# Reading an antibody interface with an HMA domain, one substitution at a time

The target is an HMA domain-containing protein: METKELKFKTNINCSGCVSKVKPFLDKLEGLEAWEVDTENPDKVLSVKISQATDEEIIDTIEEVGFEAELIKE

The starting binder is an antibody Fv: VH: QVQLQQSGPRLVRPSQTLSLTCAISGDSISKEKIKWSWIRQSPSRGLEWLGRTYYRPGWYNDYAVSVKSRITVNPDTSRNQFTLQLNSVTPEDTALYYCARMVVGTVENAFDYWGQGTLVTVSS VL: QSALTQPASVSGSPGQSITISCTGTSSDSAKLNFVSWYQQHPDKAPKVLLYDYKDRVSGVSSRFSGSKSGNTASLTISGLQAEDQADYHCSSITDIHTRVFGGGTKLTVL

Modelled complex:
């Protein structure tokens, strides 16, 4: 199984905020793993994807009241 | 001030296509983070979300499972409006139809502006 | 059958508090998320009162408050007034691609 890693700058700034996104990210097909570093100034969301796209992840985050922007490396 | 103005026929025959238009003033249909929905209301089923269209570099749609095989929601950027097409209608599709706006990515993820409503009757 | 269950009707007298419930009816994979509440007077479009189950839209009276426990959200109207007589609807997300509404509650002010 081939996977790709992406990172996003977000405004998900607390454990309660992580709890709001969790049910939706956990159900996103092709998103294999995810983690938010709320201690990071950019509140970085790190993902491991197989079939999901960056636009699907951003759309998911926005639908639940937060913002995400792909970090290009 | 944002306003949503609906238009379209009030009577549709069974098996035909129901078509409605929602014209937007005070906002842009192609503004990112805004999703444009159709919602209907009947005495027996209450409010029922049908589907939406939205711009996120390119146009996207989401449709309720109950109507997914029959529904199309299309944007018209030149006229700043969006349409509902519901194919193969039956009397069960008789309802008061609304268009509505939702802003995402911020605090108020709710339907904040609604059209005036269009009562559509499906009968022979 | 709505995905969200509301009582068909509730009633109260002026000055009382009343509560309208909204309960998710799907499996544990479709928990009640990001509930919003709408007020609808006869022959009018719905008007949003609360979002994210408890937060009031700007300009909405503090007599309207919301709470959530488990798979049930509640709208409470305190200091009931005659103009509160209306239909009330809850809405939620069951997954990111769909929105659902409750069946609606008719509030009668006696």

Residues are numbered sequentially along each chain, without an antibody numbering scheme.

The target site is mostly helical. An acidic stretch carries Glu55, Asp59, Glu62 and Glu63, then runs into a loop containing Gly65 and Glu67. Nearby, Phe24 and Val64 offer a hydrophobic surface alongside Lys20. The heavy chain mainly faces the acids, while the light chain covers the hydrophobic patch.

Every structure and binding verdict here comes from computation, not experiment. Each mutant is built on, and compared with, the best design so far.

## Heavy-chain Tyr54Ile

Heavy-chain Tyr54, in CDR-H2, only grazes target Asp59. With isoleucine here, the mutant is a far poorer predicted binder, and no reliable pose emerges. So faint a contact doesn't explain the drop, though the ring may help shape the loop.

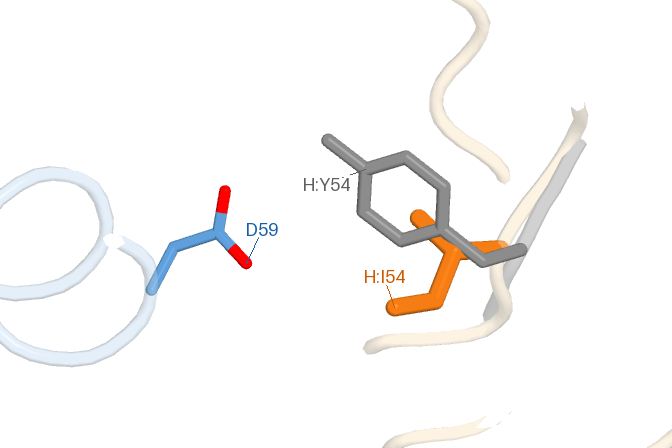
Heavy-chain Tyr54Ile near target Asp59, overlaid on the earlier pose, with the old side chain gray, the new one orange and target residues blue. In every panel, a dashed line is a polar contact in that particular model; the description keeps to bonds found in a majority of the models.

## Light-chain Ile93Leu

In CDR-L3, light-chain Ile93 rests against target Phe24. Leucine is computed to be favorable and is carried forward. It keeps Phe24 and also reaches target Glu63, so moving the side chain's branch point probably improves the fit.

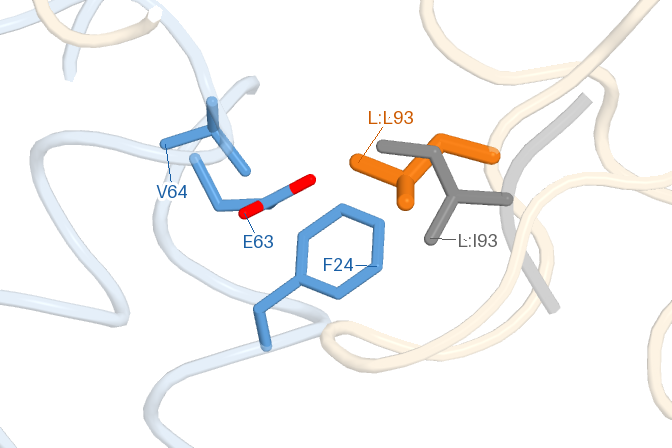
Light-chain Ile93Leu with target Phe24, Glu63 and Val64.

## Heavy-chain Lys35Arg

Heavy-chain Lys35, in CDR-H1, forms salt bridges with target Asp59 and Glu63. The arginine mutant is a poorer predicted binder. It keeps those bridges and adds target Glu62, but light-chain Leu93 loses its contact with Glu63. The bulkier charged group may disturb the packing around that shared glutamate.

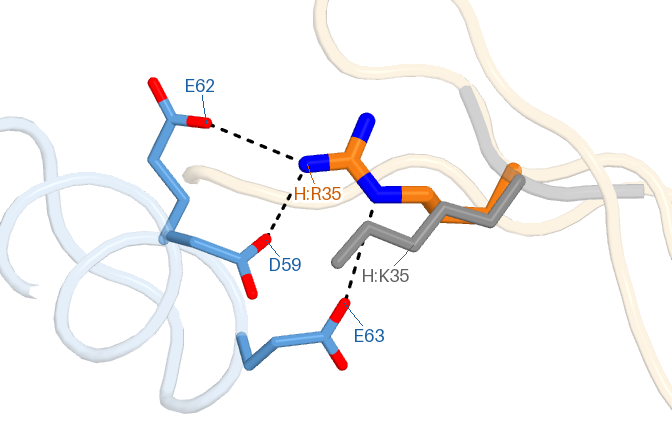
Heavy-chain Lys35Arg with target Asp59, Glu62 and Glu63.

## Heavy-chain Gly105His

In CDR-H3, heavy-chain Gly105 makes a backbone-to-backbone hydrogen bond with target Glu62. Histidine is computed to be strongly unfavorable.

The bond disappears, and histidine merely brushes target Gly65. Heavy-chain Thr106 gains a backbone bond to Gly65, but heavy-chain Lys33, Lys35 and Arg56 each give up contact with part of the acidic stretch. Making room for a side chain apparently shifts the interface.

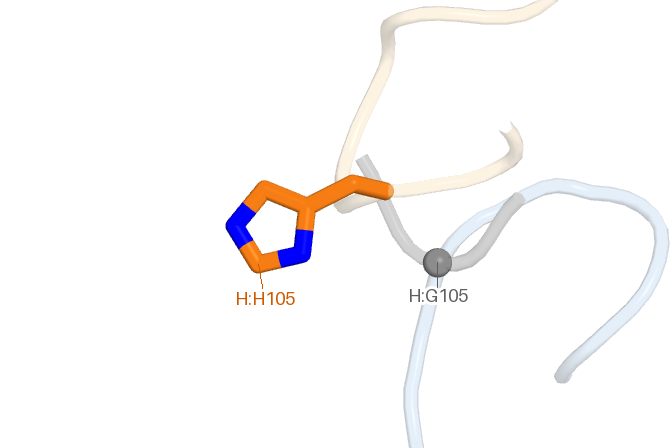
Heavy-chain Gly105His, with the earlier binder overlaid on the new pose.

## Light-chain Ile96Val

Light-chain Ile96, in CDR-L3, sits against target Phe24, Thr60 and Glu63. Trimming it to valine gives a poorer predicted binder. The same partners remain in reach, so the cost may be looser packing from the missing carbon.

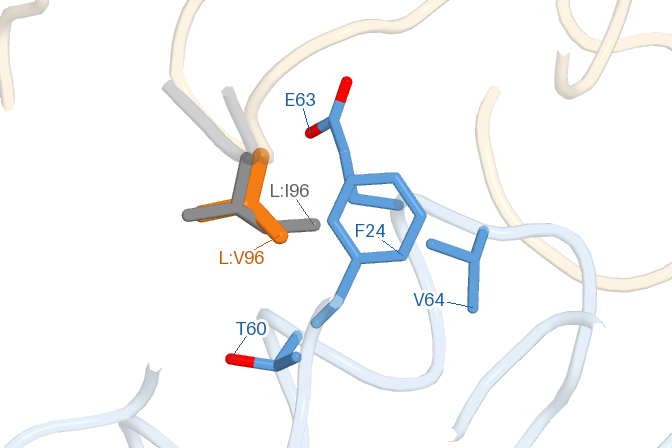
Light-chain Ile96Val with target Phe24, Thr60, Glu63 and Val64.

## Heavy-chain Lys33Gly

Heavy-chain Lys33, in CDR-H1, lies against target Glu62 and forms a salt bridge with Glu67. The glycine mutant is a much poorer predicted binder and cannot be placed with confidence. Removing both charge and packing is the likely cause, perhaps compounded by a floppier loop.

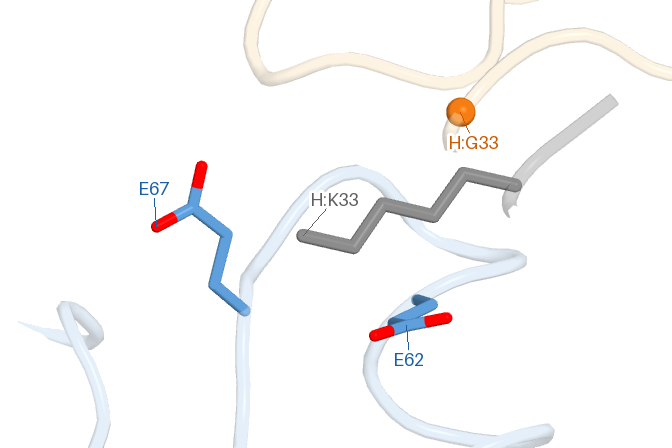
Heavy-chain Lys33Gly with target Glu62 and Glu67.

## Heavy-chain Thr106Leu

Heavy-chain Thr106, in CDR-H3, skims target Gly65. A leucine substitution is computed to be very unfavorable. Leucine presses closer to Gly65, but target Glu62 loses its backbone bond to heavy-chain Gly105 and its packing with heavy-chain Lys33. The new contact seems to displace more valuable ones.

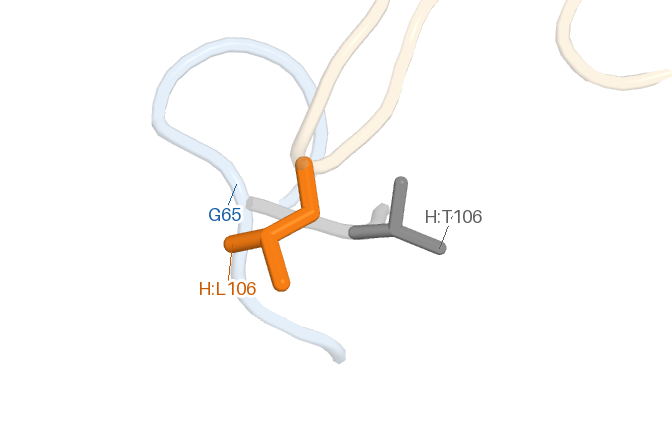
Heavy-chain Thr106Leu with target Gly65.

## Heavy-chain Arg56Lys

In the best design so far, heavy-chain Arg56 of CDR-H2 forms salt bridges with target Glu55, Asp59 and Glu62, and also leans on Asp59. Lysine makes a far poorer predicted binder.

It bridges only Asp59 and Glu62. Heavy-chain Lys33 and Val104 lose their packing against Glu62, and heavy-chain Lys35 lets go of Asp59, although light-chain Thr94 gains a backbone hydrogen bond to target Lys27. Arginine's broad guanidinium group probably spans these acids in a way lysine cannot.

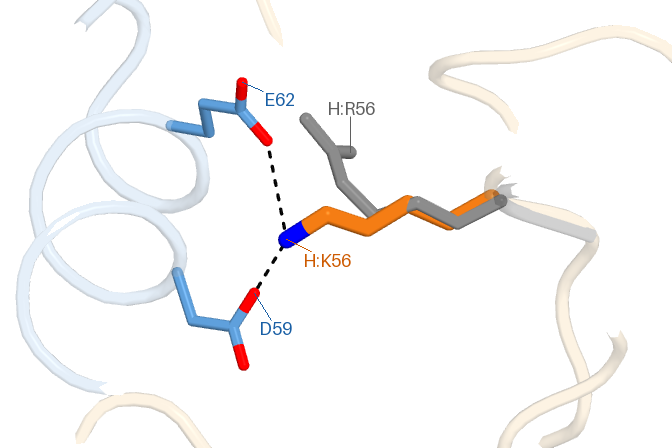
Heavy-chain Arg56Lys with target Asp59 and Glu62, the earlier binder overlaid on the new pose.

## Heavy-chain Val107Pro

Heavy-chain Val107, in CDR-H3, has only a glancing contact with target Gly65. The proline mutant is a better predicted binder and becomes the best design so far. Its contact is just as faint, and heavy-chain Arg56 loses its bridge to target Glu55, so contacts don't explain the gain. Proline may steady the loop.

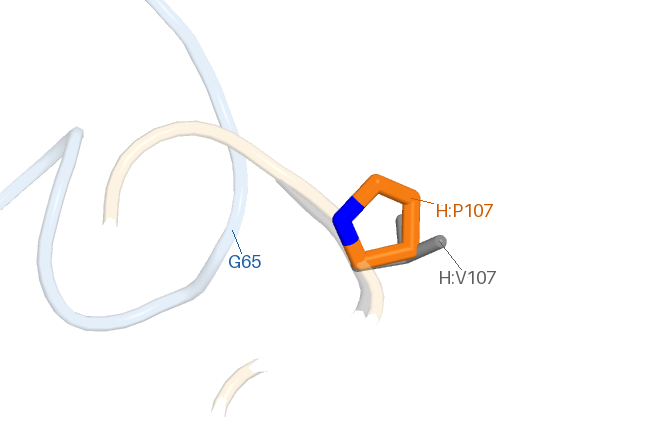
Heavy-chain Val107Pro with target Gly65.

## Light-chain Phe34Tyr

In CDR-L1, light-chain Phe34 nestles against target Lys20, Phe24 and Val64. Tyrosine is computed to be roughly neutral, and phenylalanine stays. The new ring only brushes Lys20 and Val64, suggesting some latitude in how an aromatic residue sits here.

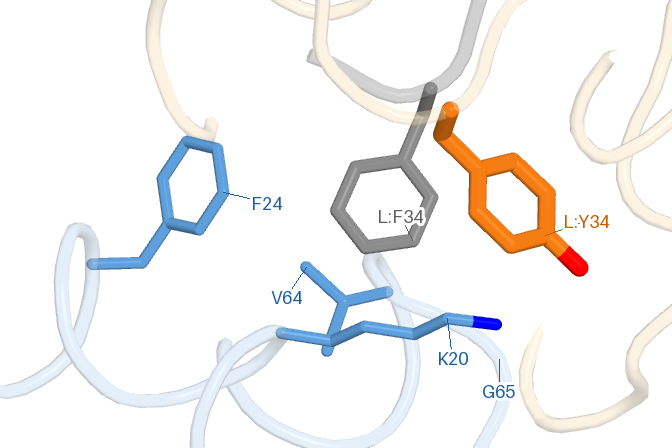
Light-chain Phe34Tyr with target Lys20, Phe24, Val64 and Gly65.

## Heavy-chain Val104Tyr

Heavy-chain Val104, in CDR-H3, fits against target Glu62 and Glu63. Swapping in tyrosine gives a much poorer predicted binder. The ring retains Glu62 but loses Glu63, probably because it is too large for valine's space.

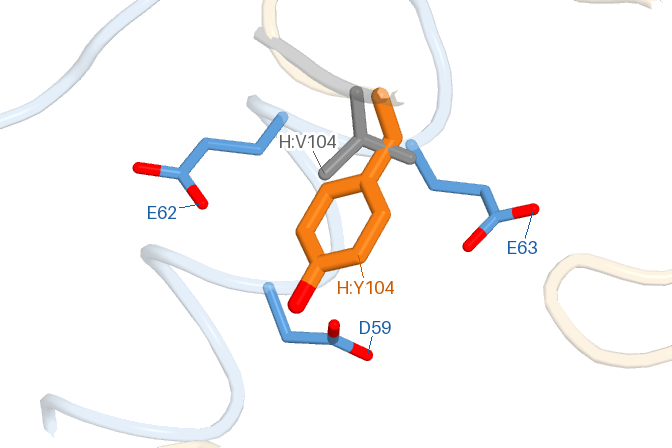
Heavy-chain Val104Tyr with target Asp59, Glu62 and Glu63.

## Light-chain Asn33Leu

Light-chain Asn33, in CDR-L1, contacts target Phe24. Leucine is computed to be highly unfavorable, leaving no trustworthy pose. The contact alone doesn't explain this, since leucine usually suits an aromatic neighbor. Asparagine may instead support the loop's conformation.

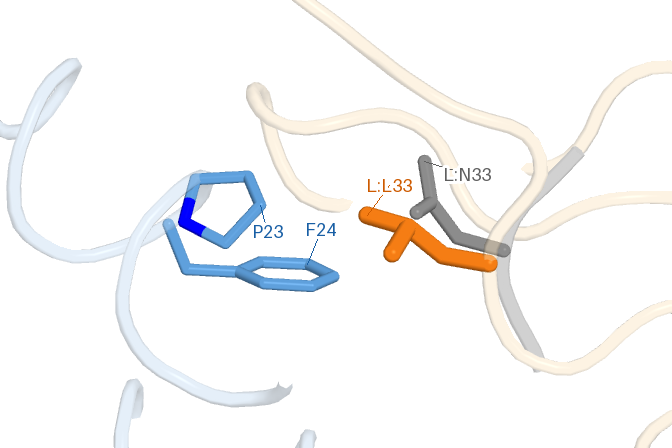
Light-chain Asn33Leu with target Pro23 and Phe24.

## Heavy-chain Pro107Glu

Heavy-chain Pro107 just reaches target Gly65. The glutamate mutant is a comparable predicted binder, so proline is retained. Glutamate also scarcely meets Gly65. That such different residues fare alike suggests the earlier gain owes more to removing valine than to proline's rigidity.

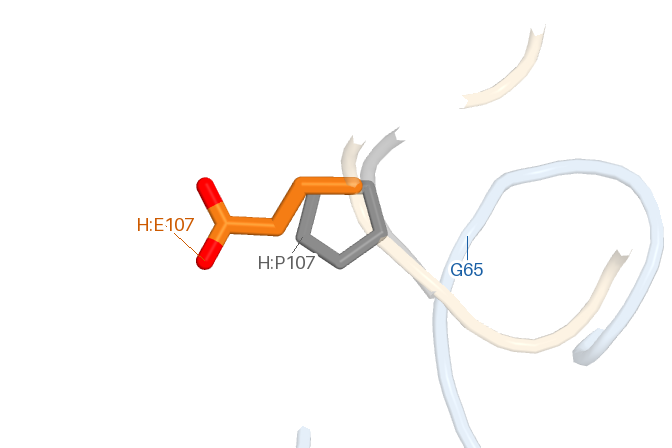
Heavy-chain Pro107Glu with target Gly65.

## Heavy-chain Val104Arg

This substitution puts arginine where heavy-chain Val104 meets target Glu62 and Glu63. The result is a far poorer predicted binder with no dependable pose. Although the charge complements the glutamates, the position seems unable to accommodate bulk, as with tyrosine.

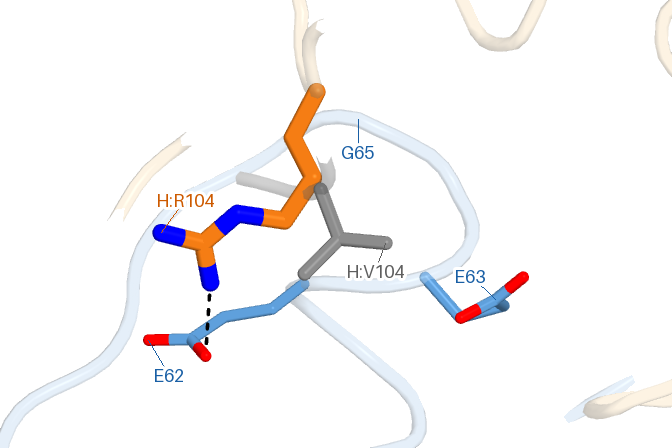
Heavy-chain Val104Arg with target Glu62, Glu63 and Gly65.

## Heavy-chain Tyr54Asp

Here aspartate replaces heavy-chain Tyr54, which lightly touches target Asp59. The change is computed to be strongly unfavorable, and the complex cannot be modelled confidently. Charge repulsion may contribute, but uncharged isoleucine also fares badly, pointing to the loss of tyrosine itself.

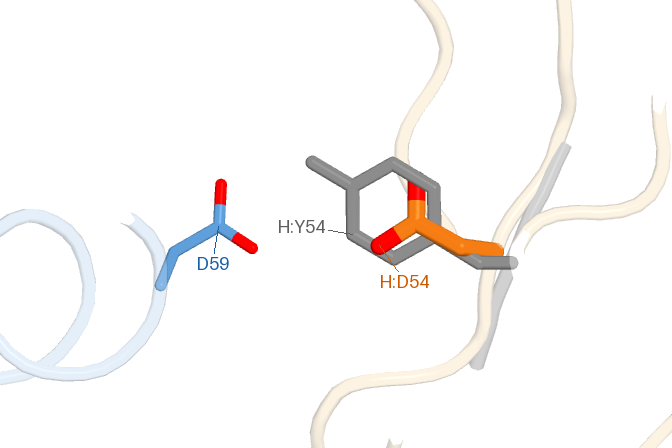
Heavy-chain Tyr54Asp near target Asp59, overlaid on the earlier pose.

## Heavy-chain Asn109Leu

Heavy-chain Asn109, in CDR-H3, hydrogen-bonds to the backbone of target Glu63. Leucine yields a better predicted binder and is kept. It trades that bond for packing against target Val64 and Gly65. Covering this nonpolar surface is plausibly worth more than a hydrogen bond that competes with water.

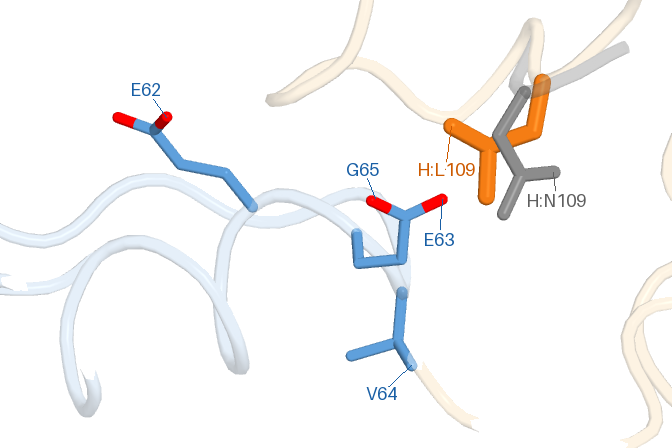
Heavy-chain Asn109Leu with target Glu62, Glu63, Val64 and Gly65.

## The resulting design

The best design overall combines light-chain Ile93Leu with heavy-chain Val107Pro and Asn109Leu: VH: QVQLQQSGPRLVRPSQTLSLTCAISGDSISKEKIKWSWIRQSPSRGLEWLGRTYYRPGWYNDYAVSVKSRITVNPDTSRNQFTLQLNSVTPEDTALYYCARMVVGTPELAFDYWGQGTLVTVSS VL: QSALTQPASVSGSPGQSITISCTGTSSDSAKLNFVSWYQQHPDKAPKVLLYDYKDRVSGVSSRFSGSKSGNTASLTISGLQAEDQADYHCSSLTDIHTRVFGGGTKLTVL

It is a far better predicted binder than the start, with a confidently modelled interface in which heavy-chain Tyr54 hydrogen-bonds to target Asp59.

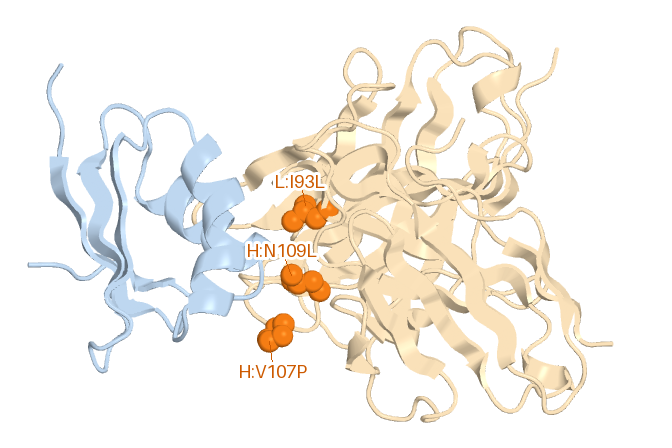
The final complex, with the target pale blue, the binder pale orange and side chains that differ from the start as orange spheres.

## What this target wants from a binder

The predictions favor precisely placed positive charges against target Asp59, Glu62, Glu63 and Glu67: lysines at heavy-chain 33 and 35, and arginine at heavy-chain 56. Heavy-chain Arg52 and light-chain Arg99 also bridge to target Glu63, and light-chain Asp52 to target Lys20, though no mutant tests them.

For packing, they favor leucine at light-chain 93 and isoleucine at light-chain 96 against target Phe24, and leucine at heavy-chain 109 against target Val64. Heavy-chain Val104 and Gly105 are best left small, and heavy-chain Tyr54 and light-chain Asn33 are worth keeping despite modest contacts. Light-chain 34 accepts phenylalanine or tyrosine, and heavy-chain 107 accepts proline or glutamate.

The predictions argue against extra bulk at heavy-chain 104 to 106, shortening light-chain Ile96, and treating lysine and arginine as interchangeable. An added contact is expected to help little if it unsettles the network around target Glu62 and Glu63.